# Shaping a nanobody against a CdiI immunity protein

The nanobody covers a mostly helical surface of its target, a CdiI immunity protein domain-containing protein from Burkholderiaceae. This surface combines a hydrophobic patch, a polar stretch near the N terminus and a group of charged side chains.

Target sequence: MISQSHYPNLDSLIRGYFNEDFDLWGNTVAEVLCCFKEENDPVIHTLVATEIERFKRNHSANLDKSFEKIYGLYVDPEPWGHSTVSFLEELKRLLRE

Starting nanobody: EVQLVESGGGVVQPGRSLRLSCAASGFTVSKFVMSWVRQAPGKGLEWIGDIIGPGYITYNPSLKSLVTISRDDSTNTLYLQMNSLRAEDTAIYYCAKHDVTEETDDELWGKGTLVTVSS

Co-folded model of the target and the binder:
């Protein structure tokens, strides 16, 4: 049974590209995101951006804790030079390019 | 002039089905992420699902078995099919357009349509 998520496209990005094997794609957020964008239809970029906004809205009171709970096994934004909010905003910015 | 108008709400008995419509004007619905969202009395907003492009549809996993989102591009209209309705499905149902381009994260919402599930 495939597990379902409230953020299925954001999950695909983070779980698939920002896991322990991230250096297969690159060493910066931009490099990793570039690979994701090459492998996915542009509509998926838009879906991820929309899910990022929904994530921020739904978890606005506890964004850092919620992000760690949901995605902490895959990514910690701090080594990438980001807070949780700046990481999510950077992903969104790169998806728009 | 950009507008979203929901319709099809009303009072229905438990166990019945209902289809809601969201008529859009001023933009092409297939080019944007469109969502169905509901708000039950005294509750926060609950996302139902998204649709974009040639049929990329995602659902709230808690509602996936109960709802179907579809779109008719020739009439620029979204639909939400709801089945086996229960009292807890009583809510105002909204459609929303998401514009996540560039520096703005603009959302356009309709006025909503009320669904009351009551015997």
């Amino acid at each position: 049974m495939i597990s379902q998520s409230h953020y299925p496209n954001l999950d695909s990005l983070i779980r698939g590209y920002f896991n322990e094997d991230f250096d297969l794609w690159g060493n910066t957020v931009a490099e990793v995101l570039c690979c994701f964008k090459e492998e996915n239809d542009p509509v998926i970029h838009t879906l991820v951006a929309t899910e990022i906004e929904r994530f921020k809205r739904n978890h606005s009171a506890n964004l850092d804790k919620s992000f760690e709970k949901i995605y902490g096994l895959y990514v910690d934004p701090e080594p990438w030079g980001h807070s949780t909010v700046s990481f999510l905003e950077e992903l969104k910015r790169l998806l728009r390019e | 002039e950009v507008q979203l108008v929901e319709s099809g709400g009303g009072v229905v008995q438990p166990g019945r089905s209902l289809r809601l419509s969201c008529a859009a004007s001023g933009f092409t619905v297939s080019k944007f992420v469109m969502s169905w969202v509901r708000q039950a009395p005294g509750k926060g907003l609950e996302w139902i699902g998204d649709i974009i492009g040639p049929g990329y549809i995602t659902y709230n996993p808690s509602l996936k078995s109960l709802v179907t989102i579809s779109r008719d591009d020739s009439t620029n209209t979204l639909y939400l099919q709801m089945n086996s309705l229960r009292a807890e499905d009583t809510a105002i149902y909204y459609c929303a357009k998401h514009d996540v381009t560039e520096e703005t994260d603009d959302e356009l919402w309709g006025k909503g349509t009320l669904v009351t599930v009551s015997s």

All structures and all gains or losses in binding are computational predictions, unchecked by experiment. Numbering is sequential along each chain, without an antibody scheme.

At the start, binder Val33 in CDR1 and Ile52 and Tyr56 in CDR2 cover the patch formed by target Val43, Ile44, Thr46 and Leu47. Binder Asp50 and Glu107 form salt bridges with target Arg54 and Arg57, respectively, while the framework meets the target's N-terminal stretch.

## T58S, E102R and D105Y

What happens with T58S in CDR2 and E102R and D105Y in CDR3?

Result: Predicted binding is stronger, and all three replacements carry forward. The pose shifts. Binder Thr58 rests against target Pro8, whereas Ser58 hydrogen-bonds to target Asn9. Binder Arg102 lies against target Arg93 and Arg96, where glutamate only grazes Arg96.

Binder Tyr105 gives up aspartate's salt bridges to target Lys92 and Arg96, but keeps contact with target Glu53 without bringing a like charge beside it. That relief may help, although this variant cannot separate the three contributions.

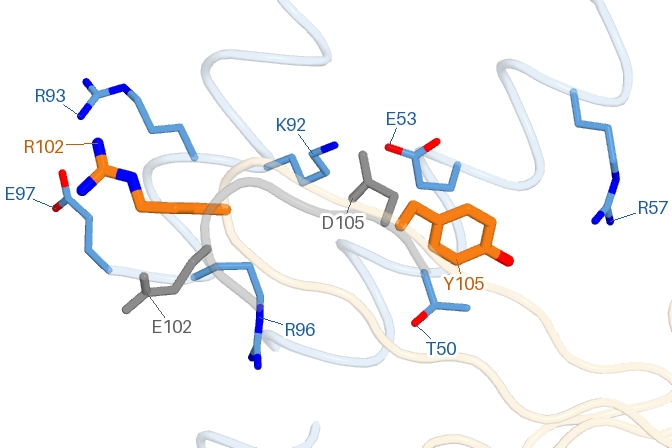
D105Y and E102R, with old side chains gray, new ones orange and target residues, including Glu53, Lys92, Arg93 and Arg96, blue. Throughout, dashed lines are the polar contacts of just the one model drawn; the text goes by what most predictions agree on, which may be fewer bonds.

## K31T, I57V, T101S and T104E

How do K31T in CDR1, I57V in CDR2, and T101S and T104E in CDR3 fare?

Result: Computed binding goes up, making this the best design so far. Binder positions 31, 57 and 104 have no lasting target contact before or after, and Ser101 only brushes target Arg96. Binder Val33 and Val100 gain contact with target Thr46, while Val100 loses its packing and backbone hydrogen bond with target Arg96. These mixed changes do not clearly explain the gain.

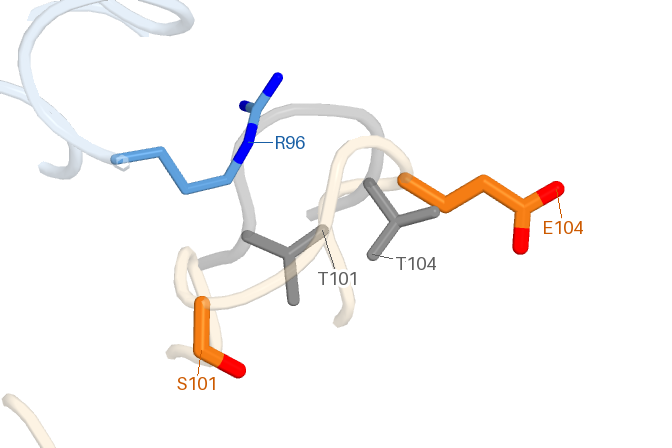
T101S and T104E with target Arg96.

## V29L

Does V29L, a larger hydrophobic side chain in CDR1, make a difference?

Result: Predicted binding is essentially unchanged, so valine stays. Neither side chain steadily touches the target, consistent with a position outside the interface.

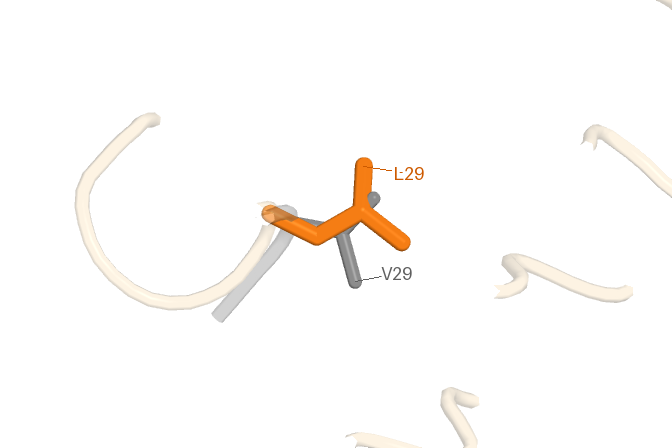
V29L, with no target residue near enough to draw.

## D50L, S101D and Y105G

What follows from D50L in CDR2 with S101D and Y105G in CDR3?

Result: The variant is predicted to bind much more weakly and is set aside. It has no reliable pose, so explanations rest on the earlier contacts. Leucine cannot reproduce binder Asp50's salt bridge to target Arg54, and glycine has no ring to lay against target Glu53. Either loss could matter.

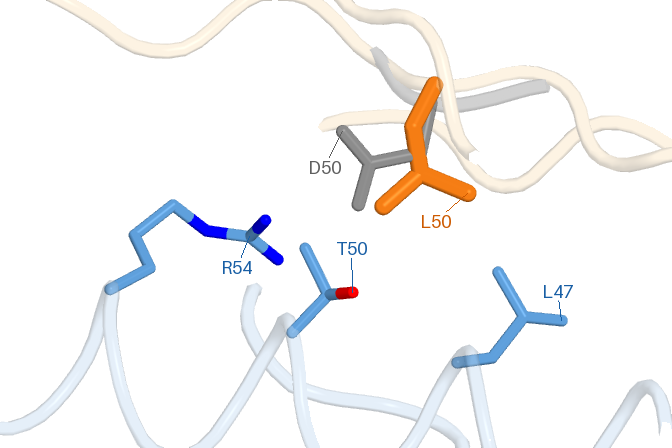
D50L overlaid on the earlier pose, with target Leu47, Thr50 and Arg54.

## S58F, S101D and E103D

How does the design respond to S58F in CDR2 plus S101D and E103D in CDR3?

Result: Computed binding goes down sharply, and none is kept. In the best design so far, binder Ser58 lightly touches target Pro8, Asn9 and Glu51, while both CDR3 residues skim target Arg96. A phenyl ring may crowd the space that serine fits, but the new pose is uncertain, and S101D also appears in the preceding variant.

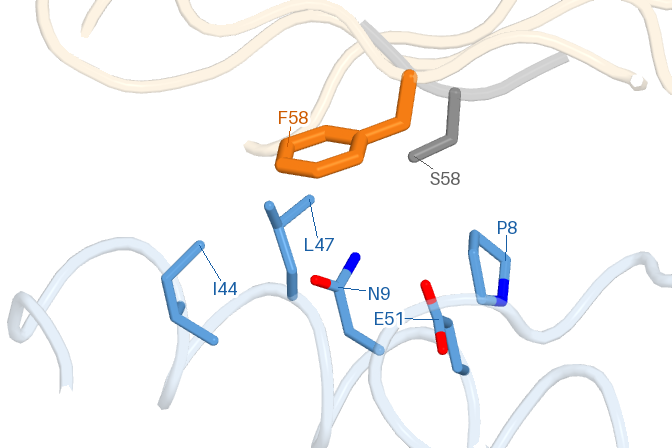
S58F with target Pro8, Asn9, Ile44, Leu47 and Glu51.

## Y56F

What does Y56F do in CDR2?

Result: The two designs are about level by the score, and tyrosine stays. Removing the hydroxyl removes a hydrogen bond to target Asp41. Phenylalanine still lies against target Asp41, Val43 and Ile44, though no longer Leu47. This suggests that the hydroxyl adds little while a ring covers the patch.

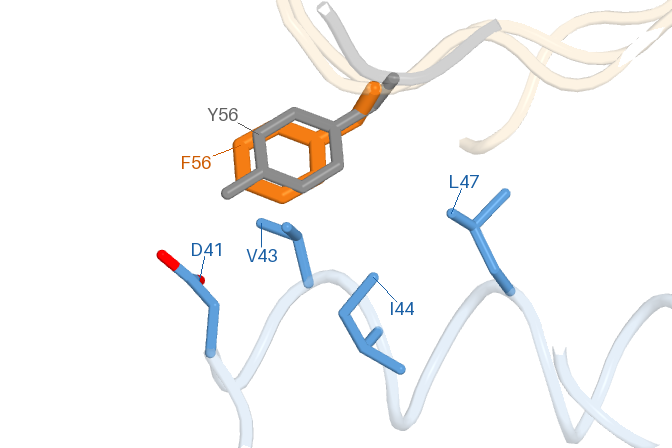
Y56F with target Asp41, Val43, Ile44 and Leu47.

## I52L, R102E, Y105R and E107Y

What comes of I52L in CDR2 alongside R102E, Y105R and E107Y in CDR3?

Result: Predicted binding is far weaker, and the set is dropped. No dependable pose emerges. Tyrosine lacks the charge that pairs binder Glu107 with target Arg57, and Arg105 brings positive charge toward an area already rich in it. Leucine also changes the branching that binder Ile52 presents to the hydrophobic patch. Any of these might contribute.

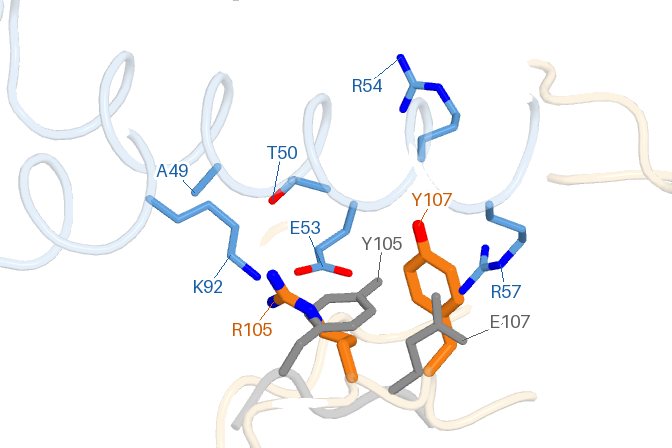
Y105R and E107Y overlaid on the earlier pose, with target residues including Glu53, Arg54, Arg57 and Lys92.

## P54K

How does P54K, trading a rigid CDR2 proline for lysine, turn out?

Result: The variant is predicted to bind more tightly and becomes the best design so far. Neither residue holds a steady target contact. Elsewhere, binder Asp50 gains contact with target Leu47, binder Asn60 moves from target His6 to Ser5, and binder Val33 loosens against target Thr46 and Leu47. Removing proline's backbone constraint may let the loop settle differently, but no direct contact explains the gain.

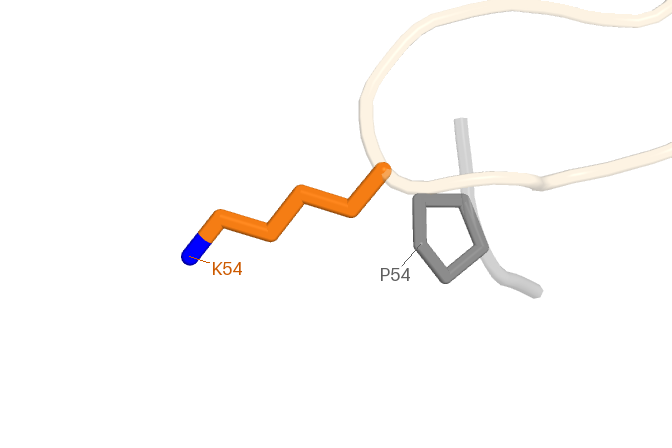
P54K, with the old binder overlaid on the new pose and no target residue near enough to draw.

## Y105D

What happens when Y105D restores the starting residue in CDR3?

Result: Computed binding goes down, so tyrosine remains. A ring resting on target Glu53 gives way to a negative charge beside that negative side chain. New backbone hydrogen bonds, from binder Arg102 to target Arg96 and binder Glu103 to target Lys92, do not make up the difference. This single replacement shows a predicted preference for tyrosine, plausibly through better packing and less repulsion.

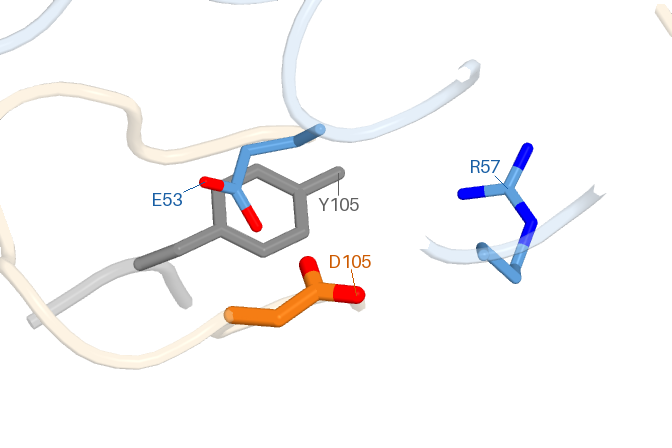
Y105D with target Glu53 and Arg57.

## V29L, T31S, S58N and R102K

How do V29L and T31S in CDR1, S58N in CDR2 and R102K in CDR3 work together?

Result: The variant is far inferior by the score and is not retained. Its pose is unresolved. Of the replaced binder residues, only Ser58 has a firm contact, its hydrogen bond to target Asn9. Asparagine can also hydrogen-bond, but its extra length may spoil the geometry. V29L alone makes little difference in the earlier comparison.

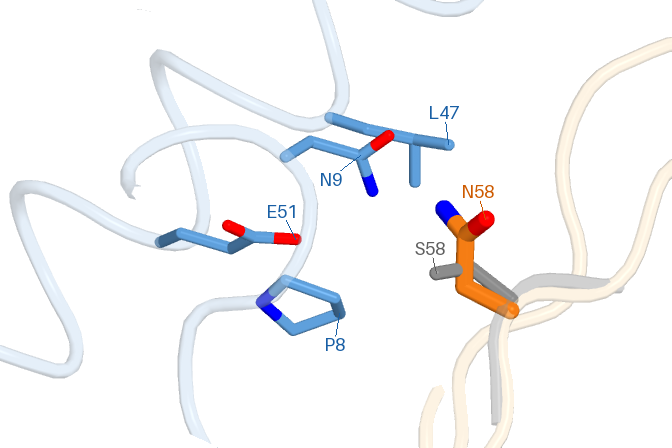
S58N overlaid on the earlier pose, with target Pro8, Asn9, Leu47 and Glu51.

## F32Y, R102K, E104T and Y105D

What is the effect of F32Y in CDR1 with R102K, E104T and Y105D in CDR3?

Result: Predicted binding is weaker, and the best design so far stands. Binder positions 32 and 104 remain without steady contacts, and Lys102 gains a backbone hydrogen bond to target Arg96. Binder Asp105 touches target Glu53 but again places like charges together, a likely cause given the outcome of Y105D alone.

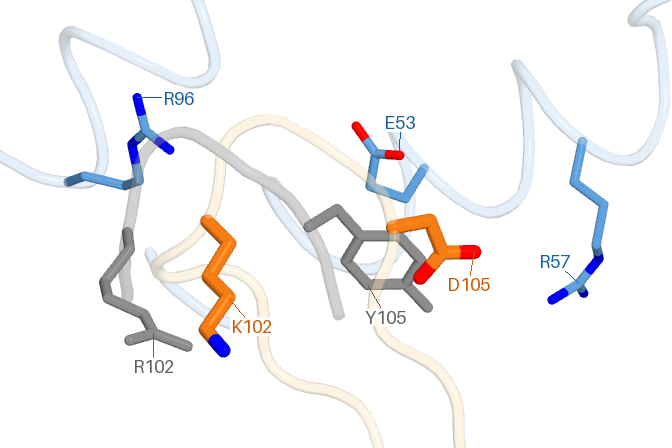
Y105D and R102K with target Glu53, Arg57 and Arg96.

## S58N, S101T and R102K

Where do S58N in CDR2 and S101T and R102K in CDR3 lead?

Result: Computed binding goes down steeply, and all three are discarded. No trustworthy pose is available. Binder Ser101 and Arg102 are peripheral beforehand, so disruption of Ser58's hydrogen bond to target Asn9 is again a reasonable suspect. However, R102K accompanies S58N both times, so neither is isolated.

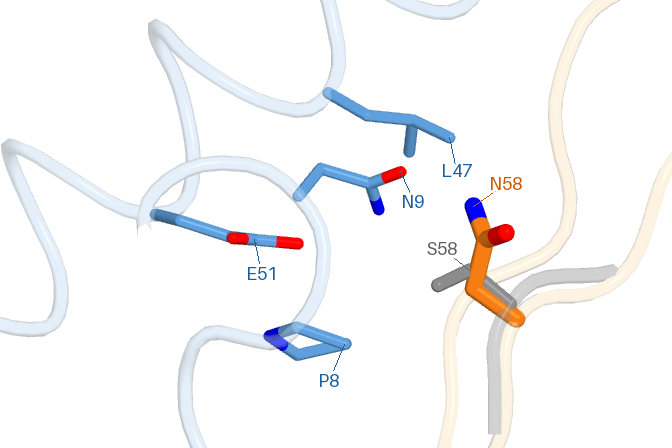
S58N placed on the earlier pose beside target Pro8, Asn9, Leu47 and Glu51.

## S35P

How does S35P in CDR1 affect the design?

Result: The variant is predicted to bind far more weakly, so serine stays. Both residues only graze target Arg54. Binder Ile52 loses target Val43, and binder Val100 trades target Ala49 for Thr46, while hydrogen bonds appear to target Glu53 and Arg96. These exchanges hardly explain so large a drop. Proline restricts the backbone and lacks an amide hydrogen, so it may disturb the structure supporting the loops.

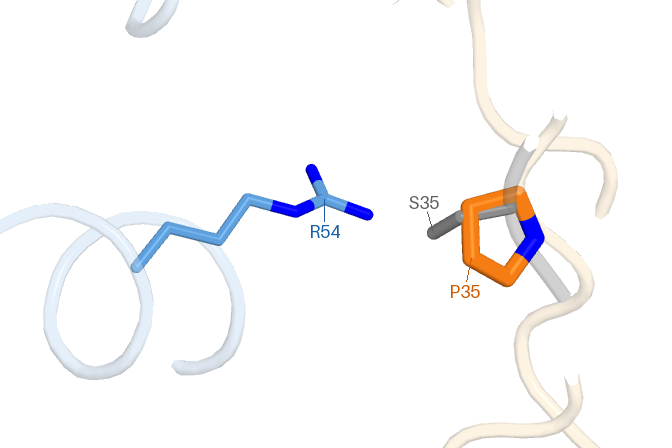
S35P with target Arg54.

## S35L, D50N, I52Y and S58N

What do S35L in CDR1 and D50N, I52Y and S58N in CDR2 produce?

Result: Predicted binding is much weaker, and nothing carries forward. The binder cannot be placed with confidence. Asn50 removes the charge facing target Arg54, Tyr52 may be too bulky against target Val43, Thr46 and Leu47, and Asn58 alters the partner of target Asn9. Their effects cannot be separated here.

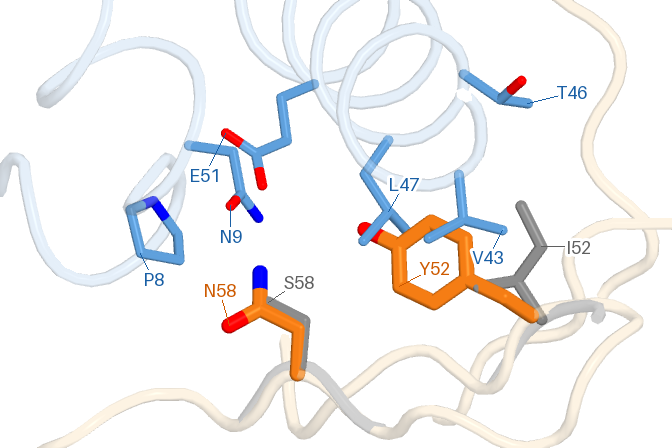
I52Y and S58N overlaid on the earlier pose, with target residues including Asn9, Val43, Thr46 and Leu47.

## V33Q, E103Y and Y105N

How does V33Q in CDR1 fare with E103Y and Y105N in CDR3?

Result: By the score this variant is greatly inferior, and it is left behind. Its contacts are uncertain. Beforehand, binder Val33 lightly touches target Thr46, Leu47 and Thr50, where a longer, polar glutamine may fit poorly. Asn105 also lacks the ring that meets target Glu53, and Tyr103 removes a negative charge near target Lys92 and Arg96.

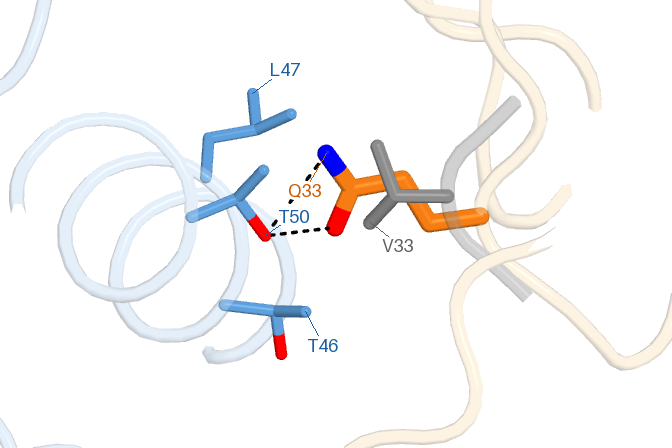
V33Q with target Thr46, Leu47 and Thr50.

## V33M, S35G, Y56F and E103R

What happens with V33M and S35G in CDR1, Y56F in CDR2 and E103R in CDR3?

Result: Computed binding goes down a long way, and the replacements are dropped. There is no reliable pose. Y56F alone is tolerated in an earlier design, which points toward the others. Methionine may crowd target Thr46 and Leu47, glycine may loosen the binder's backbone, and arginine may repel target Lys92 and Arg96.

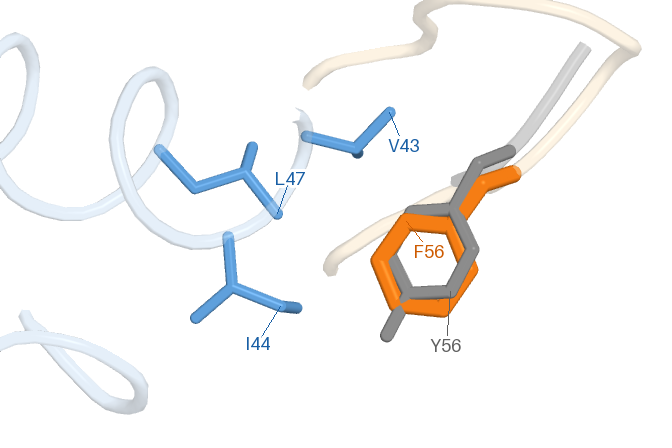
Y56F with target Val43, Ile44 and Leu47.

## V33Q, Y56M, V100H and R102Y

What follows from V33Q in CDR1, Y56M in CDR2, and V100H and R102Y in CDR3?

Result: The variant is predicted to bind much more weakly and is not adopted. Its placement is uncertain. Methionine removes the ring covering target Ile44 and Leu47, while glutamine and histidine replace compact valines near target Thr46 and Ala49, respectively. Poorer hydrophobic fit is plausible, but no single replacement can be blamed.

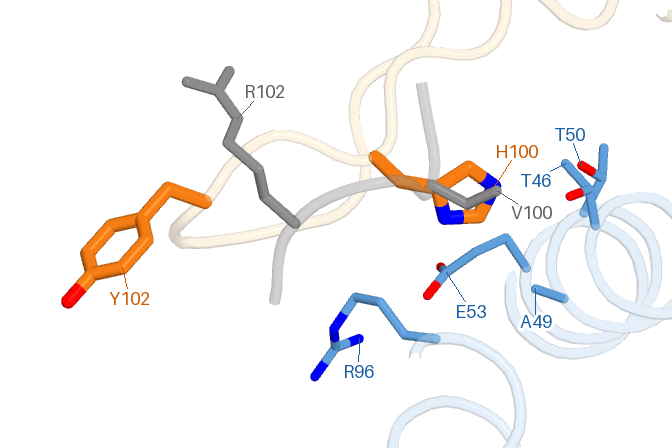
V100H and R102Y overlaid on the earlier pose, with target residues including Thr46, Ala49 and Arg96.

## R102G

Does R102G, which removes a CDR3 side chain, alter the prediction?

Result: Computed binding holds about steady, and arginine stays. Binder Arg102 only brushes target Arg96, while Gly102 makes a backbone hydrogen bond to it. The long side chain therefore appears dispensable.

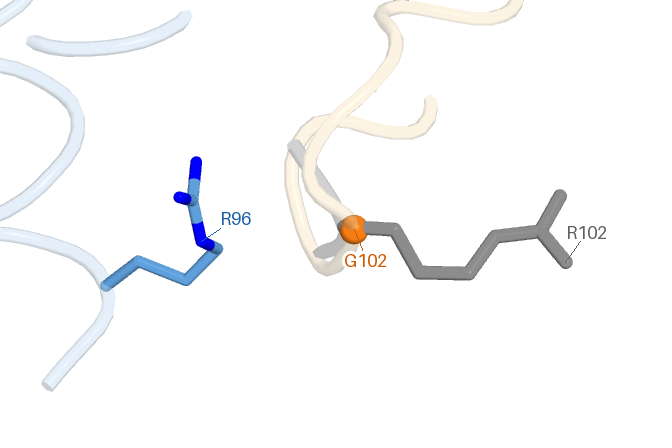
R102G with target Arg96.

## D50N

What does D50N in CDR2 do on its own?

Result: Predicted binding is far weaker, so aspartate is retained. Binder Asp50 touches target Leu47 and forms a salt bridge with target Arg54, despite the nearby like charge of target Glu51. Asparagine is similar in size but neutral, and yields no dependable pose. The salt bridge thus seems to outweigh that repulsion, consistent with both other variants that replace Asp50.

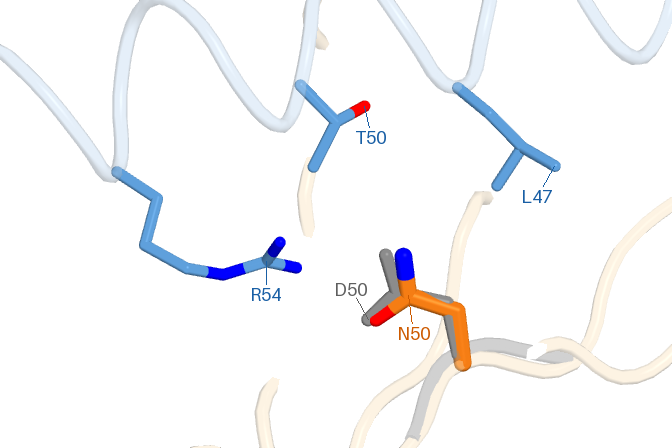
D50N overlaid on the earlier pose, with target Leu47, Thr50 and Arg54.

## The resulting design

The best design overall carries K31T, P54K, I57V, T58S, T101S, E102R, T104E and D105Y. It is predicted to bind much more tightly than the start, with a confidently modelled interface.

Final sequence: EVQLVESGGGVVQPGRSLRLSCAASGFTVSTFVMSWVRQAPGKGLEWIGDIIGKGYVSYNPSLKSLVTISRDDSTNTLYLQMNSLRAEDTAIYYCAKHDVSREEYDELWGKGTLVTVSS

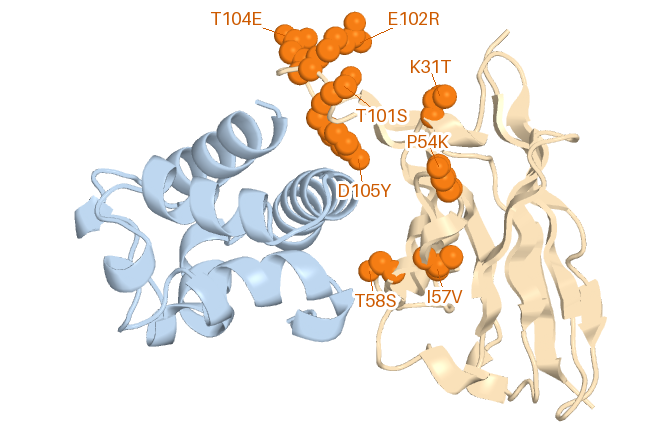
The final complex, with the target pale blue, the binder pale orange and side chains that differ from the start as orange spheres.

## What this target wants

The predictions favor a negative charge at binder position 50, facing target Arg54, and tyrosine over aspartate at 105, against target Glu53. Single replacements support both. Evidence from combined replacements also favors a small, polar Ser58 beside target Asn9 and an acidic Glu107 opposite target Arg57.

Around the hydrophobic patch, the models favor binder Ile52, an aromatic ring at 56, and compact valines at 33 and 100. Binder Trp47, Asn60, Pro61, His98 and Trp109 add contacts, but their alternatives are untested. Away from steady contact, lysine is preferred to proline at binder position 54, and position 102 tolerates glycine.

The predictions argue against neutralizing binder Asp50, placing aspartate at 105 or introducing proline at 35, and, less conclusively, against larger side chains at 33 and 58.